Editing an antibody Fv against an HTH hxlR-type domain-containing protein

The target is an HTH hxlR-type domain-containing protein from Candidatus Kaiserbacteria: MPRKLPKVCTDCPMSTATKLVGDFWLLLILRALIATSPLRFTQLVELLPGISRRTLTLKLKLAEEEGLITRTEFLVHPPRVEYAITSYGKKLKPVLTAINTFANVPK

The starting Fv, with heavy chain (HC) and light chain (LC) each numbered sequentially: VH: EVQLLESGGGLVQPGGSLRLSCAASGITISDVPQMYWVRQAPGKGLEWIGSILNIVKILTYYADSAKGRFTISRDNSKNTLYLQMNSLRAEDTAVYYCARPSEDFPGAILLWGQGTLVTVSS VL: DIQMTQSPSSLSASVGDRVTITCQASESVSSYYLAWYQQKPGKAPKLLIYRASSLQSGVPSRFSGSGSGTDFTLTISSLQPEDFATYYCQQWTLSGKILVTFGGGTKVEIK

Here is the predicted structure of the unmutated complex.
């Protein structure tokens, strides 16, 4: 059995950050919520052309579990659910700025 | 110091066209998620004209009064936002502002330009 | 579409009076996207209140905002001569065609 591949550092800050910023839809959802919060599910679908509702549901759950967003349910009629960026999630703003800067550099 | 400066206003006949410019300084507009155009007819209230969103894909939204006649665009190399106005009518006479919400509280417009006057008259 | 109805359209008050301006939305609006502006003649609007109740930096503490759902209020606790201006409420919502709506304005005149 080959053992050439080293184990990924399971608790390295860089490995953890890479999993978050390397997730295509997660990062774009966070970009939308950093740009404007709070938003309802349907508003996120409008801002994220091409995302499936199933994918959005899964990524919002992941983002909430990672402490990047909050989900607030209002007991009104009809029921209202809002998603908002947390202070921790806002710490990704400089990362998004750097990605945008790179995206605009001529080859 | 972050500033927005509108230009390109003036007198134009009904049915004519005009392009307004909003030059940004102190910010890079390719980094800005939302920008707005807002107008105000003499003696009247504020009217949102349209928005350009740069989140995932460029999205533009227009008030019914502008839809089909006005186009918002930007030129990142000139750091400038544009409002192309076609088929102008007398009721389009107004001061036109470009505007930017704060990223920290994006439902509120923090930065306004000084405005440029458009007069549509025979 | 969301409509914002502002009341009164104008008022006259004396220096030191408490002034209350109301804004009613045609449907529920998130307080996070409710803002108030002051505009003096010949000038661009100035942000006073964001998130319905938060005071913008540099705005005097006599200004306050409150409300939620469909009903929002701007209060000036003790009117000053420099508060002679027109005041606008504004909402933002992503709802298909419309992102931003302003109220019709309230002109405050000092007796």

All structures here, and all calls on whether an edit helps or hurts binding, are computed rather than measured.

The first mutant, LC L94Y, is predicted to bind far worse than the start. The leucine lies against target Q43, E46 and L47, and its backbone hydrogen-bonds to Q43. Tyrosine gives no reliable bound model, so crowding by the larger ring is only a guess.

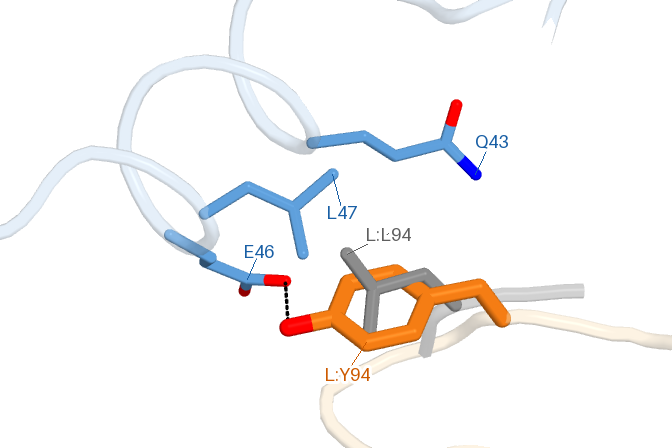
LC L94Y beside target Q43, E46 and L47, with the old side chain gray, the new one orange and target residues blue. Only one of the repeated predictions is pictured each time, with dashes for its possible hydrogen bonds; the discussion ignores those that don't recur across predictions.

With HC D104F plus LC Y32M, predicted affinity is also much lower. HC D104 has no stable contact to lose, while LC Y32 rests on target P38. The mutant cannot be placed on the target with confidence, and neither edit can be singled out.

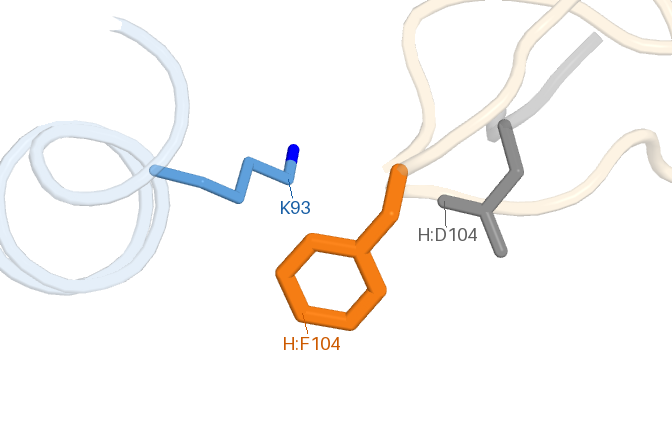
HC D104F with target K93.

HC I55L is computed to be unfavorable. This CDR-H2 isoleucine nestles among target R31, A32, A35 and L47, with a backbone hydrogen bond to R31. Leucine is just as greasy but branches farther from the backbone, so shape may matter, though there is no dependable pose to check.

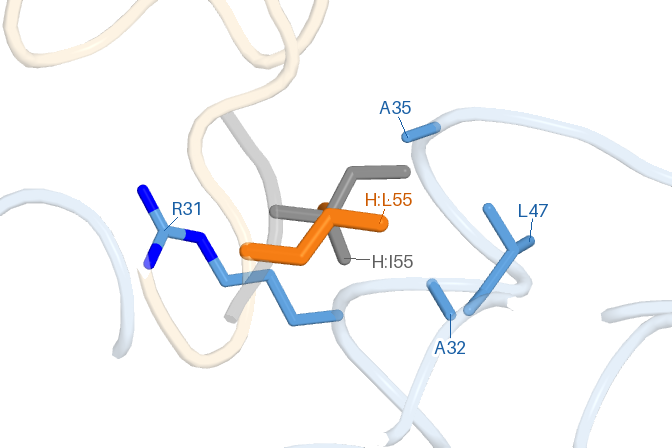
HC I55L among target R31, A32, A35 and L47.

HC P33V/D104F with LC S30N is predicted to bind better, and becomes the best design so far. HC V33 keeps proline's contact with target A35 and adds R31. HC F104 reaches target K90, whose long aliphatic stretch can suit a ring, while LC N30, like the serine, only grazes the target.

Nearby, HC D31 trades its hydrogen bond to target N100 for one to T97 and a salt bridge with K93, and HC S30 gains a bond to target N104. HC I55 loses target A35, and HC Y61 its bond to target E46. This mutant alone cannot apportion the credit.

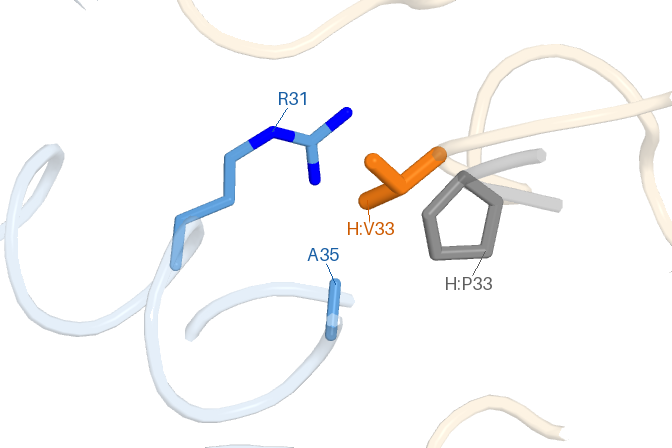
HC P33V with target R31 and A35.

Next comes HC D31T/K57Y, for which predicted affinity is far lower. HC T31 still touches target N100 but loses the K93 salt bridge and the T97 hydrogen bond. HC Y57 sits on target P49 as the lysine does, although HC V56 slips off it. Losing the carboxylate is the likelier cause, even with HC E103 now pairing with target K93.

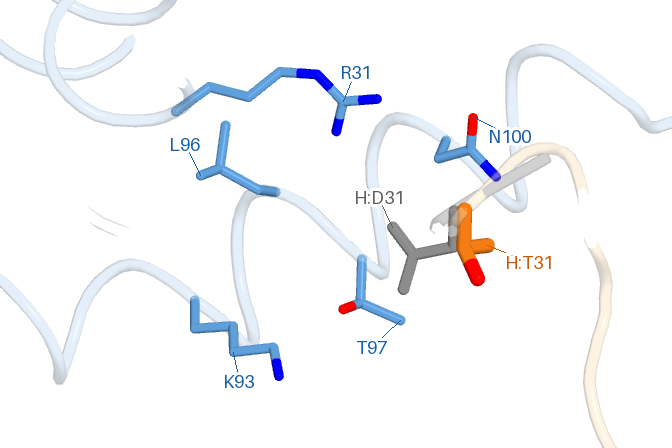
HC D31T with target R31, K93, L96, T97 and N100.

HC N54D combined with LC N30G/L94Q is computed to be strongly unfavorable, and yields no trustworthy complex. In the best design so far, HC N54 bonds to target R31 through its backbone and LC N30 contributes little contact. A polar glutamine at LC 94 might pack poorly on target L47, but any of the edits could be responsible.

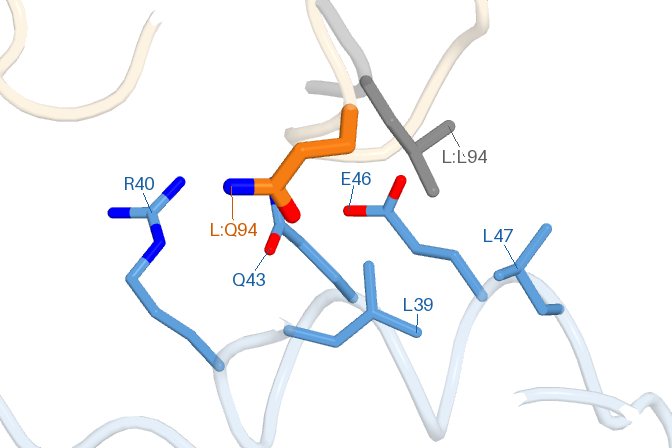
LC L94Q laid onto the earlier design's pose, with target L39, R40, Q43, E46 and L47.

HC L53M/I55L with LC L94V is predicted to bind much worse. Either residue at HC 53 just brushes target L47, and HC L55 keeps isoleucine's contacts while adding target L48. The shorter LC V94 retains its neighbors but loses the backbone hydrogen bond to target Q43, and HC K57 leaves target P49. Those losses may contribute, as may HC I55L, already unfavorable alone.

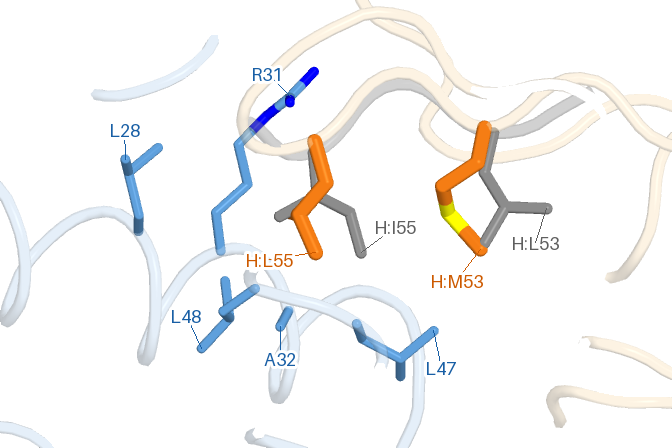
HC L53M/I55L with target L28, R31, A32, L47 and L48.

Restoring proline with HC V33P gives lower predicted affinity. The residue keeps target A35 but lets go of R31, and HC V56 loses target W25, while HC P106 picks up target A35. This isolates one of the earlier edits: valine is favored over proline, plausibly because it covers both R31 and A35.

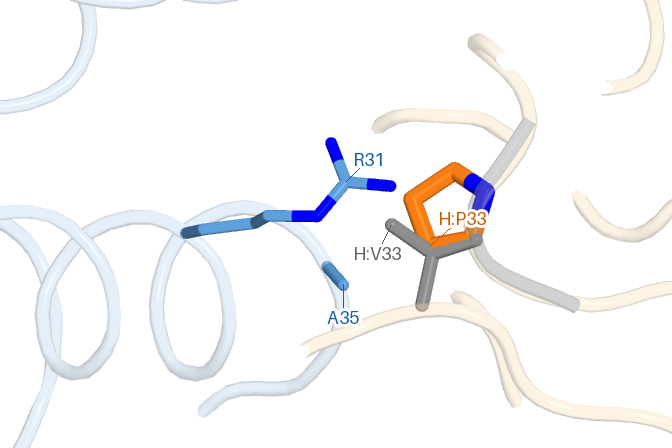
HC V33P with target R31 and A35.

For HC S30Q/V33M, predicted affinity is far lower. Methionine adds target I34 to valine's contacts, and HC Q34 gains hydrogen bonds to target A35 and T36. However, HC Q30 loses serine's bond to target N104, and HC D31 gives up target K93 and T97 for a bond to N100. The longer side chains seem to displace a valuable polar network.

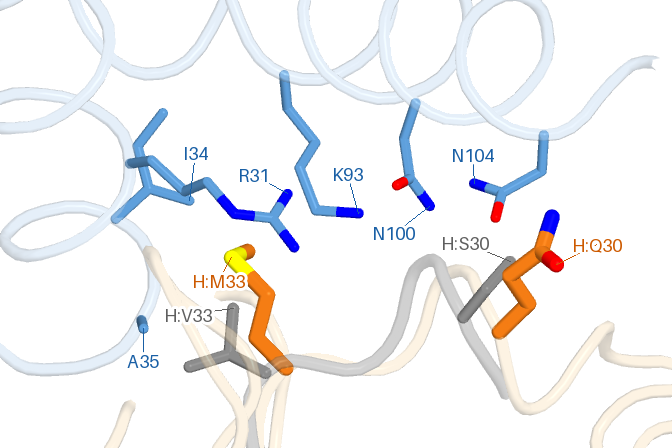
HC S30Q/V33M with target R31, I34, A35, K93, N100 and N104.

LC Y33F is predicted to bind worse. The ring still lies along the target loop at T36 and P38, and now S37 too, but the hydrogen bond to the P38 backbone is gone. Since only a hydroxyl is removed, that bond probably accounts for the difference.

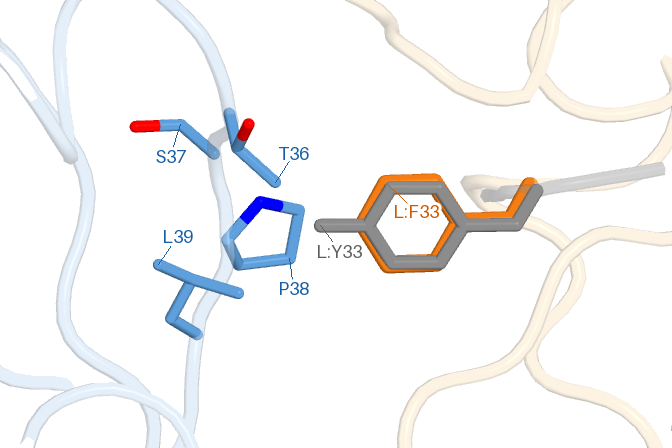
LC Y33F with target T36, S37, P38 and L39.

With LC Y32M/S95E, predicted affinity is higher, and both edits carry forward. LC M32 takes over tyrosine's contact with target P38. LC S95 hardly reaches target E46, whereas the glutamate forms a salt bridge with target R40, and HC P106 also gains target A35. The new charge pair is an appealing explanation, but neither edit is tested alone.

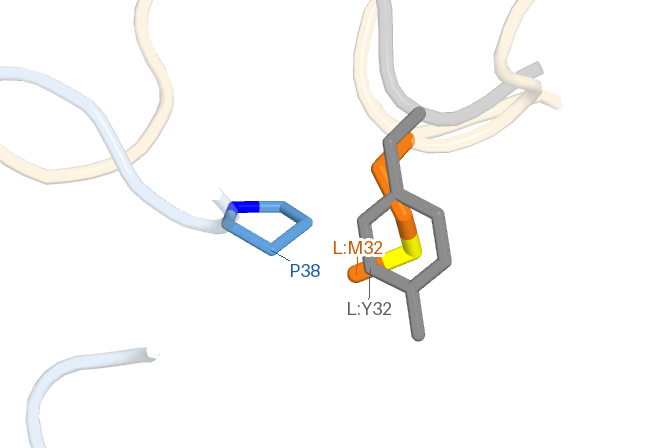
LC Y32M with target P38.

HC V56L plus LC N30D is computed to be highly unfavorable. The larger HC L56 keeps target W25 but swaps L48 and P49 for L28. LC D30 makes a salt bridge with target R80, yet sits close to the negative E82. Altered packing, charge repulsion or both could outweigh the new bridge.

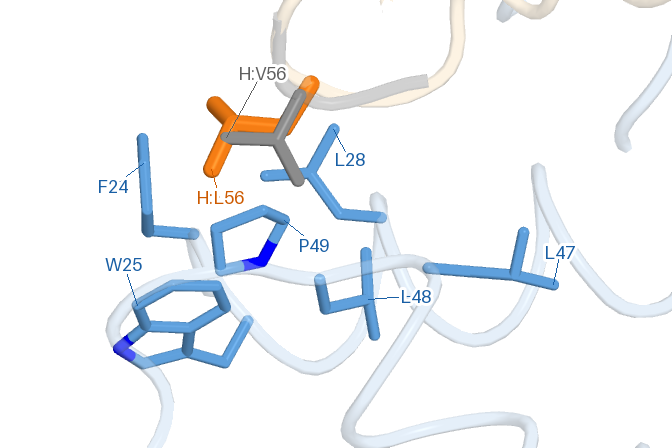
HC V56L with target F24, W25, L28, L47, L48 and P49.

HC I55L, now made alone on the current best design, is again predicted to bind worse. Leucine keeps the bond to target R31 and the packing on R31, A32 and L47, and adds L48. CDR-H3 gains contacts at target I34 and S37, while HC P106 loses target A35 and LC Y33 loses target T36. These exchanges don't clearly explain the drop.

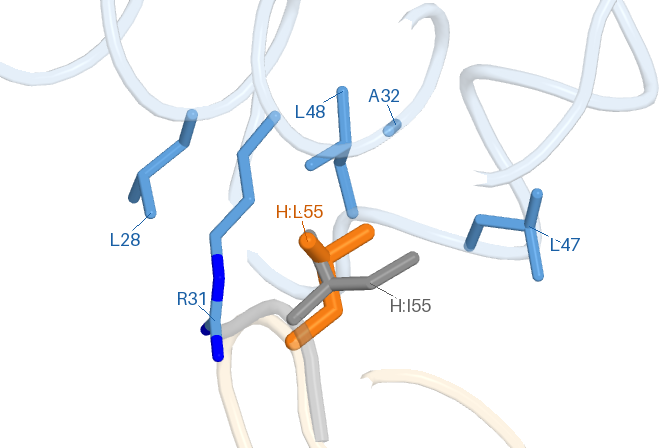
HC I55L with target L28, R31, A32, L47 and L48.

Predicted affinity is much lower for HC S30N/I55W with LC Y33K, which has no credible bound pose. The edits replace the serine bonded to target N100 and N104, put a bulky indole at the site by target A32, and remove the tyrosine lining target T36 to P38. Each could plausibly do harm.

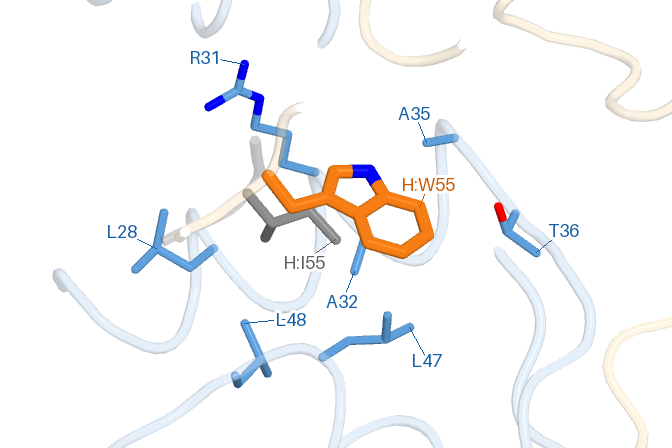
HC I55W with target L28, R31, A32, A35, T36, L47 and L48.

HC P106S is computed to be favorable and joins the best design so far. Proline simply rests against target A35 and T36, whereas serine hydrogen-bonds to the backbone of target S37. A small polar residue apparently suits this loop's accessible backbone, and removing the proline ring may also let CDR-H3 settle.

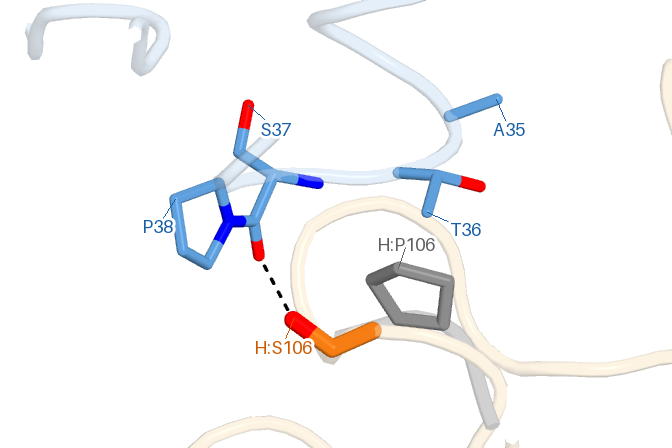
HC P106S with target A35, T36, S37 and P38.

HC I55S with LC R51G/G96A is predicted to bind far worse, and its position on the target is uncertain. Serine would offer little to the patch of target R31, A32, L47 and L48 that isoleucine covers. Glycine removes LC R51, which hydrogen-bonds to the target S37 backbone, while LC G96 has only a glancing contact with target E46. The effects cannot be separated.

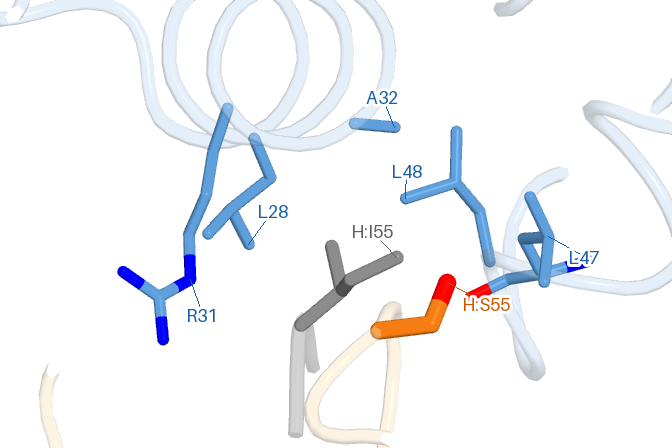
HC I55S laid onto the earlier design's pose, with target L28, R31, A32, L47 and L48.

The overall best design carries HC P33V/D104F/P106S and LC S30N/Y32M/S95E. It has a confidently modelled interface and is predicted to bind far better than the start: VH: EVQLLESGGGLVQPGGSLRLSCAASGITISDVVQMYWVRQAPGKGLEWIGSILNIVKILTYYADSAKGRFTISRDNSKNTLYLQMNSLRAEDTAVYYCARPSEFFSGAILLWGQGTLVTVSS VL: DIQMTQSPSSLSASVGDRVTITCQASESVNSMYLAWYQQKPGKAPKLLIYRASSLQSGVPSRFSGSGSGTDFTLTISSLQPEDFATYYCQQWTLEGKILVTFGGGTKVEIK

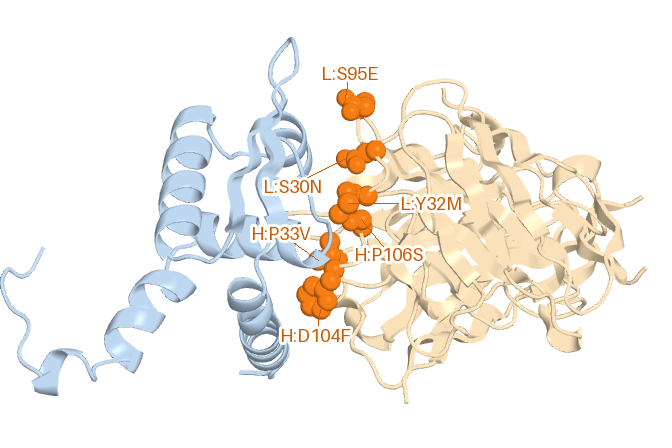
The whole final complex, with the target pale blue, the binder pale orange and side chains that differ from the start as orange spheres.

So what does this target want? Across its largely nonpolar surface of W25, L28, R31, A32, A35, L47 and L48, the predictions favor modestly sized aliphatic side chains: valine at HC 33 and isoleucine at HC 55, with weaker evidence for valine at HC 56. Leucine at LC 94 covers target Q43, E46 and L47, and every mutant replacing it is predicted to bind much worse.

Along the target loop from T36 to P38, the predictions favor hydrogen bonds to the backbone, from tyrosine at LC 33 and serine at HC 106, with LC R51 supplying another. The best design also places HC S30 by target N100 and N104, HC D31 and E103 by target K93, LC E95 by target R40, and HC F104 against target I34, K90 and K93. No single edit tests these assignments.

The predictions argue against leucine at HC 55, proline at HC 33 and losing the LC Y33 hydroxyl. More tentatively, they disfavor removing or displacing the HC D31 carboxylate, lengthening HC 30, and putting an acid near target E82. Extra contacts alone are a poor guide, since several mutants gain them and still have lower predicted affinity.